User: The target is a gamma-glutamylcyclotransferase family protein from Spirosomataceae.

Target sequence: MEKLYNLFTYGTLMQGFDNPYARKLRLSANYIGKGYFNGKLFRVEWYPGALYEPDAPTRVHGEIYQLNSLEILNELDEYEDVLEDEAASLYVRKVVPVRCSQELVRDSQEVIIPCWAYLYNQPVTDLPLIENGYFKTTP

Starting nanobody, numbered sequentially: EVQLVESGGGLVQTGGSLRLSCTASGSISSFDTTGWYRQVPGTQYELVAGIFNGGYIYYEDSVKGRFTISRDNAKNTLYLQMNSLKPEDTGMYYCAGYGFWTRYNSWGQGTQVTVSS

This is the structural model for those sequences.
């Protein structure tokens, strides 16, 4: 069984972004809450790219969704330019352990939810780091 | 609220095996995710193994091939079979469940696993 229905988004698919794919995600999934994974968030252009780095001192913050079906992943893969040739892909879809930032967590414990995430798959050497790990655009 | 109670921890030698059990006071299938966490004092909790919505099973890289998670919904019990134990597996092991719809989580009291060299 490899059916994972959890998706973590940290970029233009989040609530507050208005594009066809973000709208389709909101219609095809249930918003679970906010979370983060250890890693680095970069500004690529008007959109971000993240690296998963479990030992990083920085975090990538975003939103957790439970998908109603896995078929939307095919459309999101197209939006994120995920290709059969991984080396050529702009993003790759991988499973990452997301720490859920719930307000009802007892004893300050964070539940860990493995999620699909679109990780940036091109060089980051010249890209600005978003040090606080939150991607936003001014309306 | 569903209470979770762990059992089966103990002291074993390197290469040994333990089977952890976690019994729920209600329906364990009411959680969207269930799993085993561990903590070595002074460290963050790590998800060792979990069963998630859709039947997806997650293992931390360091335990893959050695640990097996399973769930018996009829008995409301989650299991962790731990084989080929190493000293670095030493820690307090917690059973936890999380409900996406209810925002409810439940954590057991923990069971100690100590692996001697």
């Amino acid at each position: 069984m490899e059916k994972l229905y959890n998706l973590f988004t940290y970029g233009t698919l989040m609530q507050g972004f208005d594009n066809p794919y973000a709208r389709k995600l909101r219609l095809s999934a249930n918003y679970i809450g906010k979370g983060y994974f250890n890693g680095k968030l970069f500004r690529v252009e008007w959109y971000p790219g993240a690296l998963y780095e479990p030992d990083a001192p920085t975090r990538v913050h975003g939103e957790i969704y439970q998908l109603n079906s896995l078929e939307i992943l095919n459309e999101l893969d197209e939006y994120e330019d995920v290709l059969e040739d991984e080396a050529a892909s702009l993003y790759v879809r991988k499973v990452v352990p997301v720490r859920c930032s719930q307000e009802l967590v007892r004893d300050s414990q964070e539940v860990i939810i493995p999620c699909w995430a679109y990780l940036y798959n091109q060089p980051v050497t010249d890209l600005p780091l978003i040090e606080n790990g939150y991607f936003k655009t001014t309306p | 609220e569903v209470q979770l109670v762990e059992s089966g921890g103990g002291l074993v030698q390197t290469g040994g095996s333990l089977r952890l059990s976690c019994t729920a006071s209600g329906s364990i299938s009411s959680f969207d995710t269930t799993g085993w966490y561990r903590q070595v004092p002074g460290t963050q909790y790590e998800l060792v193994a979990g069963i998630f919505n859709g039947g997806y099973i997650y293992y931390e890289d360091s335990v893959k091939g050695r640990f097996t998670i399973s769930r018996d919904n009829a008995k409301n019990t989650l299991y962790l079979q731990m084989n080929s134990l190493k000293p670095e597996d030493t820690g307090m092991y917690y059973c936890a469940g999380y409900g996406f719809w209810t925002r409810y989580n439940s954590w057991g009291q923990g069971t100690q696993v100590t692996v001697s060299s």

Expert: All structures and binding outcomes here are computed predictions, and none has been tested by experiment.

User: What does R103G do? In the binder's CDR3, R103 only grazes the target's Q102 and L104.

Expert: Predicted binding stays about the same. G103 makes no lasting contact, so the arginine probably contributes little. The starting design remains the running best.

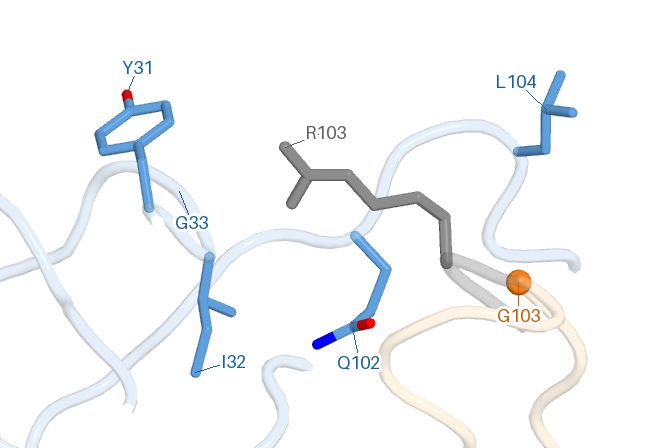
R103G near target Q102 and L104, with the old side chain gray, the new one orange and target residues blue. In every panel, a dashed line is a polar contact in that particular model; the discussion ignores those that don't recur across predictions.

User: And Y98N? This CDR3 tyrosine hydrogen-bonds to target Q102 and packs against Q102 and V111.

Expert: It makes little difference to predicted binding and is not kept. N98 still touches V111 but loses Q102, which suggests that the hydrogen bond is dispensable.

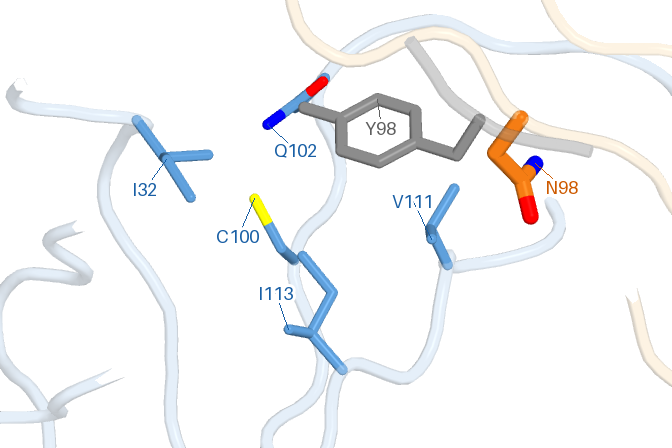
Y98N with target Q102, V111 and I113.

User: F100, also in CDR3, rests against the target's I32 and I113. What about F100Q?

Expert: That is predicted to impair binding severely, and it is dropped. The variant has no reliable docked position. A polar amide is probably a poor partner for these hydrophobic isoleucines.

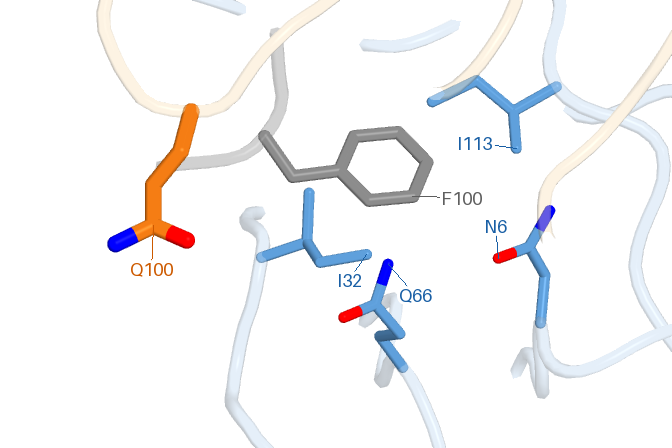
F100Q overlaid on the running best's pose, with target I32 and I113.

User: In CDR2, G54 lightly touches target K3 and Y5. How does G54E fare?

Expert: It is predicted to impair binding greatly, so glycine stays. No convincing complex emerges. Despite the lysine nearby, glutamate may be too large or too costly to bury here.

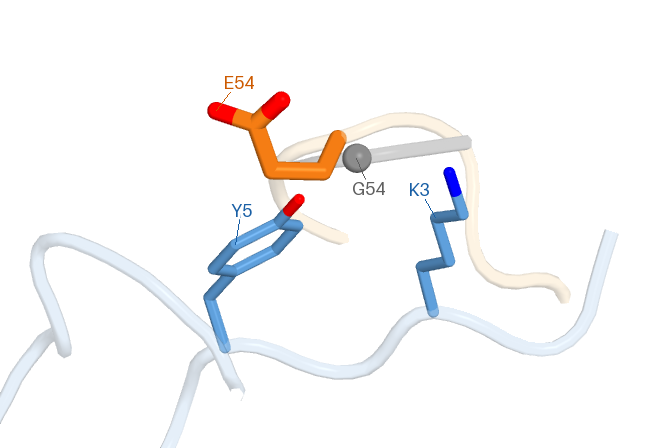
G54E overlaid on the running best's pose, with target K3 and Y5.

User: What about N105K? This CDR3 asparagine brushes the target's L104, V105 and R106.

Expert: Predicted binding is essentially unchanged, and the running best stands. K105 hydrogen-bonds to the backbone of target Q109 and packs on V111, but the cost of ordering a flexible lysine may offset these contacts.

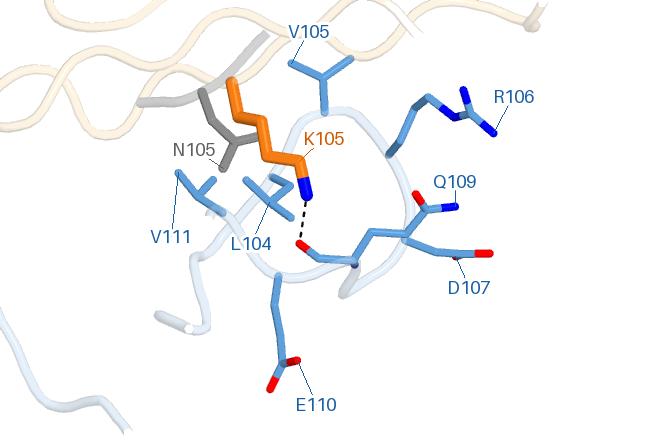
N105K with target R106, Q109 and V111.

User: Y58 in CDR2 lies against target P114. What happens with Y58K?

Expert: The mutation is predicted to impair binding sharply and is discarded. The binder's placement becomes uncertain. Aromatic rings stack well on proline, and lysine probably cannot replace that flat surface.

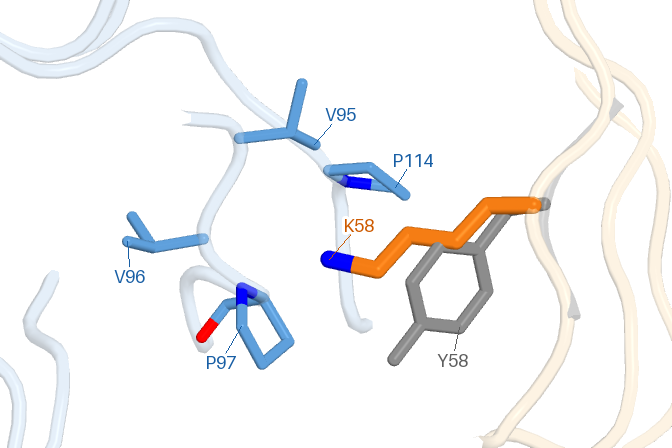
Y58K overlaid on the running best's pose, with target V95 and P114.

User: And R103I+Y104N in CDR3? R103 skims target Q102 and L104, while the binder's Y104 has no steady contact.

Expert: Together they leave predicted binding about where it was, and neither is kept. Neither new residue settles against the target, so both positions seem peripheral in this design.

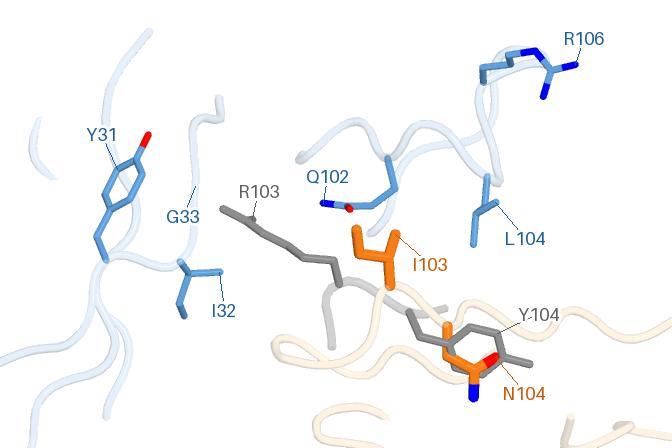
R103I+Y104N with target Q102, L104 and R106.

User: W101 in CDR3 packs against target N30. What does W101S do?

Expert: It is predicted to improve binding, and the variant becomes the running best. S101 has no persistent target contact, so contacts do not explain the gain. Removing a bulky ring may let the loop sit more comfortably.

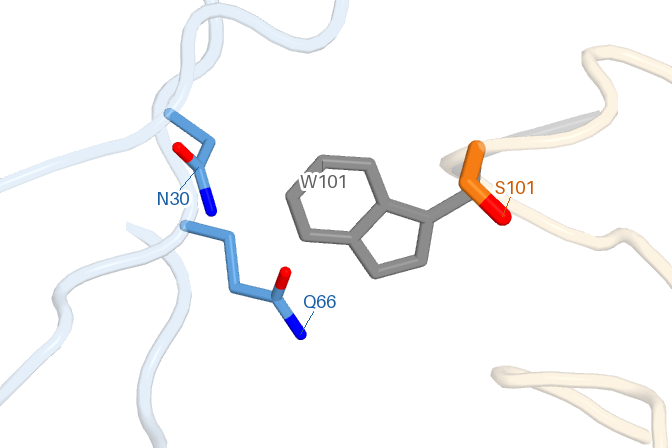
W101S with target N30 and Q66.

User: On that background, G54 grazes target E2, K3 and Y5, and R103 hydrogen-bonds to the backbone of target I32. What about G54S+R103L?

Expert: The pair is predicted to improve binding, and both join the running best. S54 hydrogen-bonds to the K3 backbone and packs on Y5, while L103 leaves I32 and meets target L104. Elsewhere, binder Q44 switches its hydrogen bond from target R99 to N38, binder F52 gains target L4, and binder Y45 loses its packing on target Q109. A small hydroxyl plausibly suits an exposed backbone, and leucine suits another leucine, but neither mutation can be credited alone.

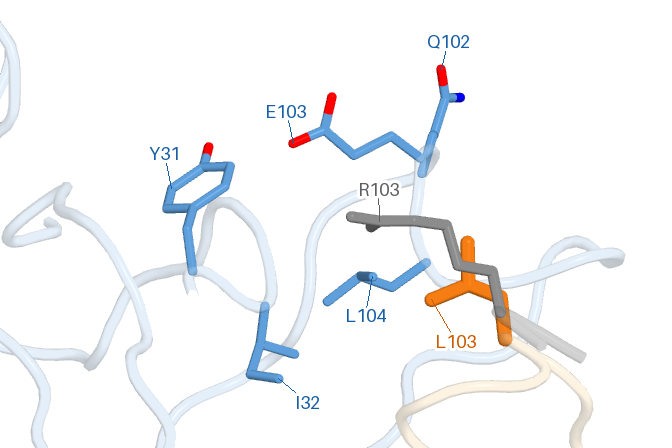
R103L, from G54S+R103L, with target I32, E103 and L104.

User: How about Y56I+N105I? Y56 in CDR2 packs on target K3 and L4, and N105 now touches target V111.

Expert: This variant is predicted to impair binding heavily and is set aside. It yields no trustworthy pose. Losing the ring at 56 may be responsible, though N105I could contribute too.

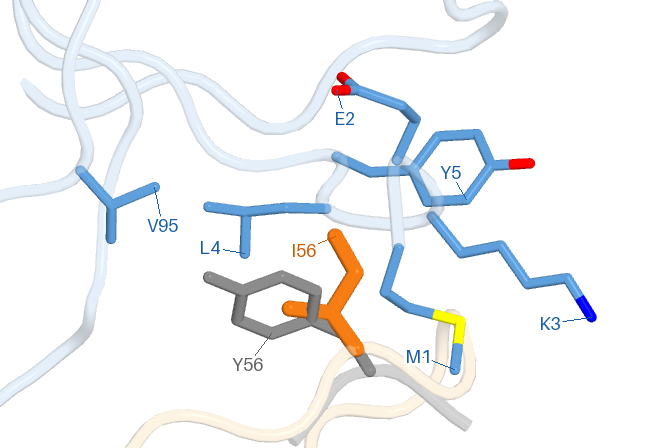
Y56I, from Y56I+N105I, overlaid on the running best's pose, with target K3 and L4.

User: What if that tyrosine against target K3 and L4 changes alone, as Y56F?

Expert: Predicted binding holds roughly steady, so the running best keeps Y56. F56 packs on target E2, K3, L4 and V95. The hydroxyl appears unnecessary when the ring remains.

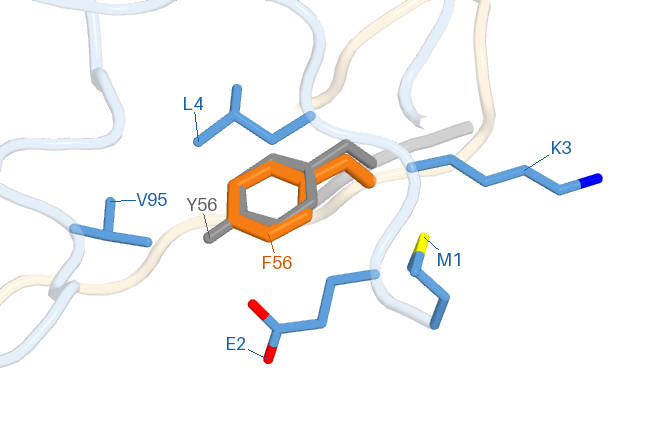
Y56F with target E2, K3, L4 and V95.

User: F100 now contacts the target's N6, I32, Q66 and I113. What does F100L do?

Expert: There is no appreciable change in predicted binding, and F100 stays. Leucine keeps I32 and I113 while losing N6 and Q66. Set beside F100Q, this suggests that the position needs hydrophobic bulk, which need not be aromatic.

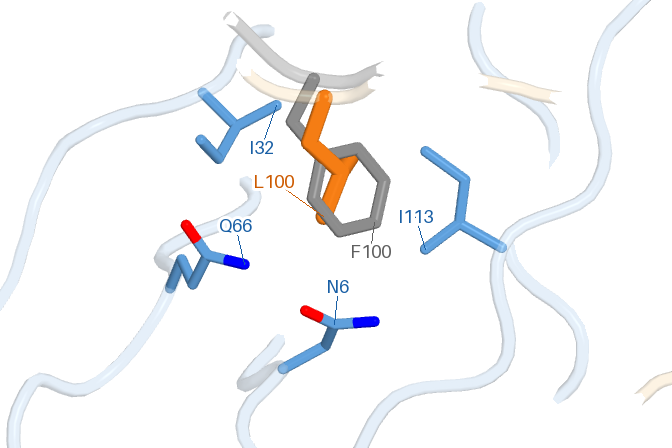
F100L with target N6, I32, Q66 and I113.

User: And S54K+Y58Q? S54 hydrogen-bonds to the backbone of target K3 and touches Y5, while Y58 sits on target P114.

Expert: The combination is predicted to impair binding badly, and neither mutation is carried forward. No dependable binding mode is found. Lysine could crowd the target near K3, and glutamine removes the ring from P114, but their effects cannot be separated.

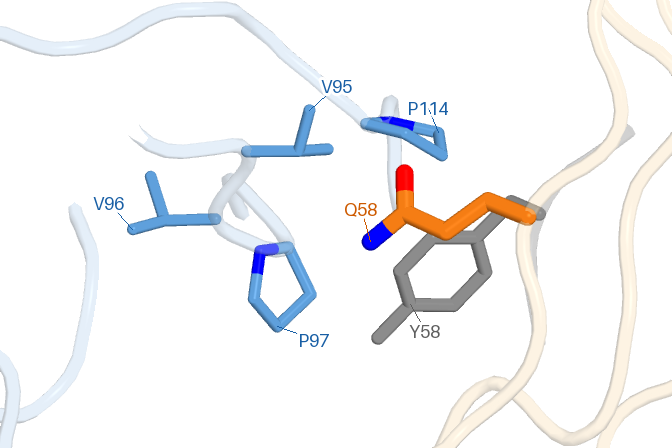
Y58Q, from S54K+Y58Q, overlaid on the running best's pose, with target V95 and P114.

User: What about Y56H, again at the tyrosine touching target K3 and L4?

Expert: Histidine is predicted to impair binding markedly and is not adopted. The model cannot place this variant with confidence. Its ring is smaller and more polar than those of tyrosine and phenylalanine, so aromaticity alone seems insufficient.

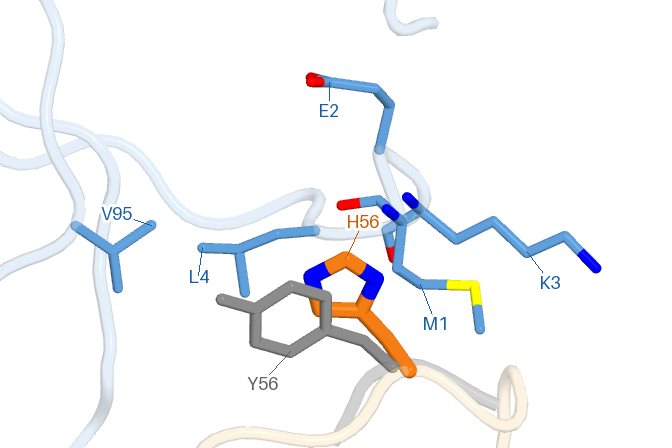
Y56H overlaid on the running best's pose, with target E2, K3 and L4.

User: How does Y58V fare, given that Y58 packs on target P114?

Expert: It is predicted to impair binding strongly, so Y58 remains. No well-defined complex results. Valine is hydrophobic but short, and like lysine it probably cannot cover the proline as a broad ring does.

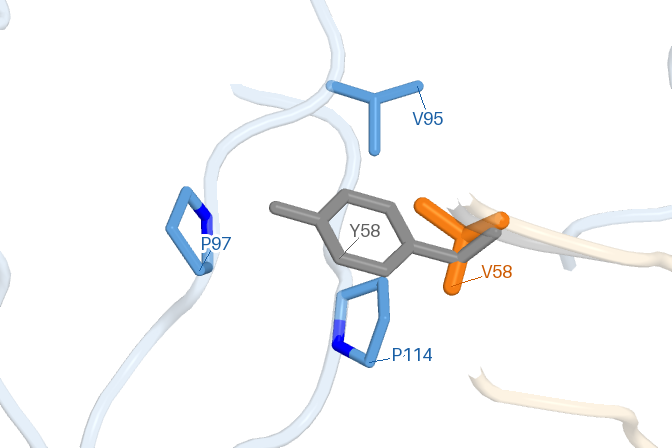
Y58V overlaid on the running best's pose, with target V95, P97 and P114.

User: Y98 currently packs against target V111 and I113. What happens with Y98A?

Expert: Alanine is predicted to improve binding and enters the running best. A98 keeps the V111 contact. Meanwhile, binder F52 picks up target I113, binder E46 forms a salt bridge with target R99, and binder L103 reaches target E103. A small nonpolar side chain may let the surfaces settle closer. The larger, polar asparagine brought no such gain, although on an earlier background.

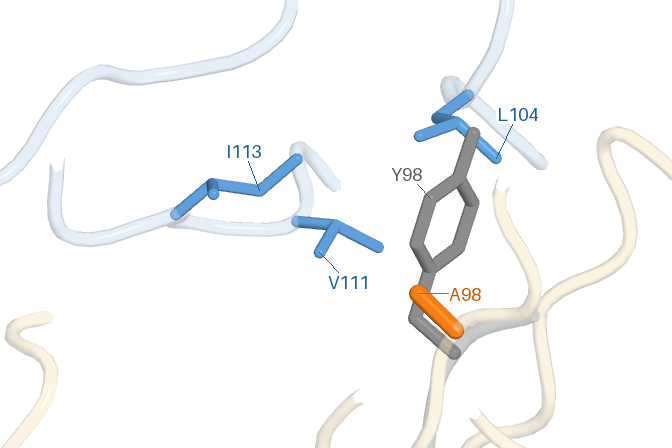
Y98A with target L104, V111 and I113.

User: And Y56L? Y56 now lies against the target's E2, K3 and L4.

Expert: A large loss is expected: Y56L is predicted to impair binding and is dropped. It leaves no credible pose. Since phenylalanine is tolerated and leucine and histidine are not, this site probably needs a broad, largely nonpolar ring.

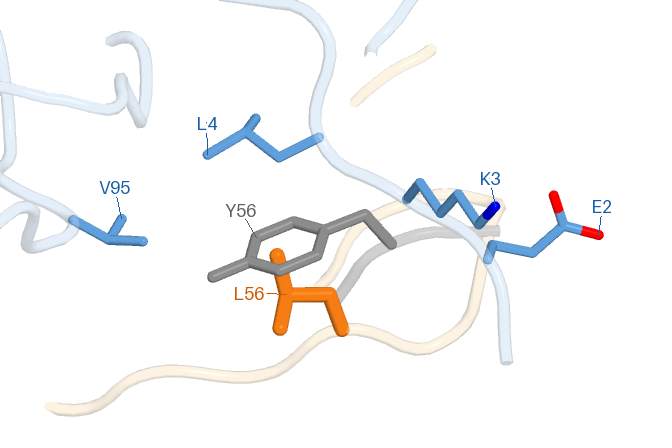
Y56L overlaid on the running best's pose, with target E2, K3, L4 and V95.

User: Which design is best overall?

Expert: The one carrying G54S+Y98A+W101S+R103L. It is predicted to bind far better than the start, with a confidently modelled interface.

Final sequence: EVQLVESGGGLVQTGGSLRLSCTASGSISSFDTTGWYRQVPGTQYELVAGIFNSGYIYYEDSVKGRFTISRDNAKNTLYLQMNSLKPEDTGMYYCAGAGFSTLYNSWGQGTQVTVSS

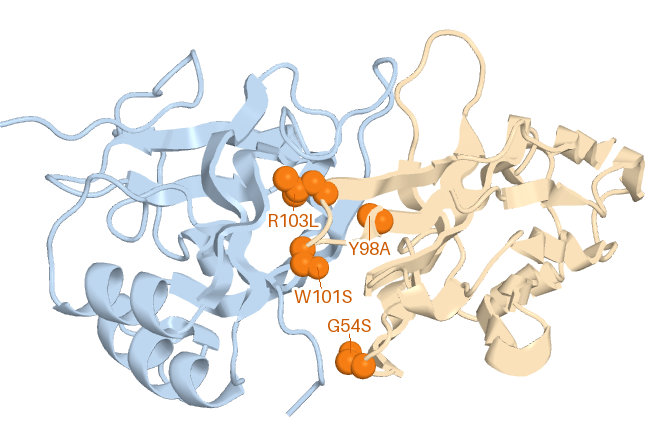
The final complex, with the target pale blue, the binder pale orange and side chains that differ from the start as orange spheres.

User: What does this target want from a binder?

Expert: The predictions favor hydrophobic cover for the target's strand residues I112, I113 and P114 and the surface around them. That means tyrosine at binder position 58 against P114, phenylalanine or leucine at 100 against I32 and I113, and tyrosine or phenylalanine at 56 against E2, K3 and L4.

Small residues are favored at other binder positions: alanine at 98, serine at 101, and serine or glycine at 54. Leucine at 103 fits beside target L104, though its predicted gain comes only together with G54S.

Unmutated binder residues complete the modelled interface, so their importance is untested. Y37 hydrogen-bonds to the backbone of target I112, while L47 and F52 pack along that strand. Q44, Y45 and E46 gather around target R99, and W107 rests on target Q109 and V111.

The predictions argue against glutamate at binder position 54, histidine or leucine at 56, lysine or valine at 58, and glutamine at 100.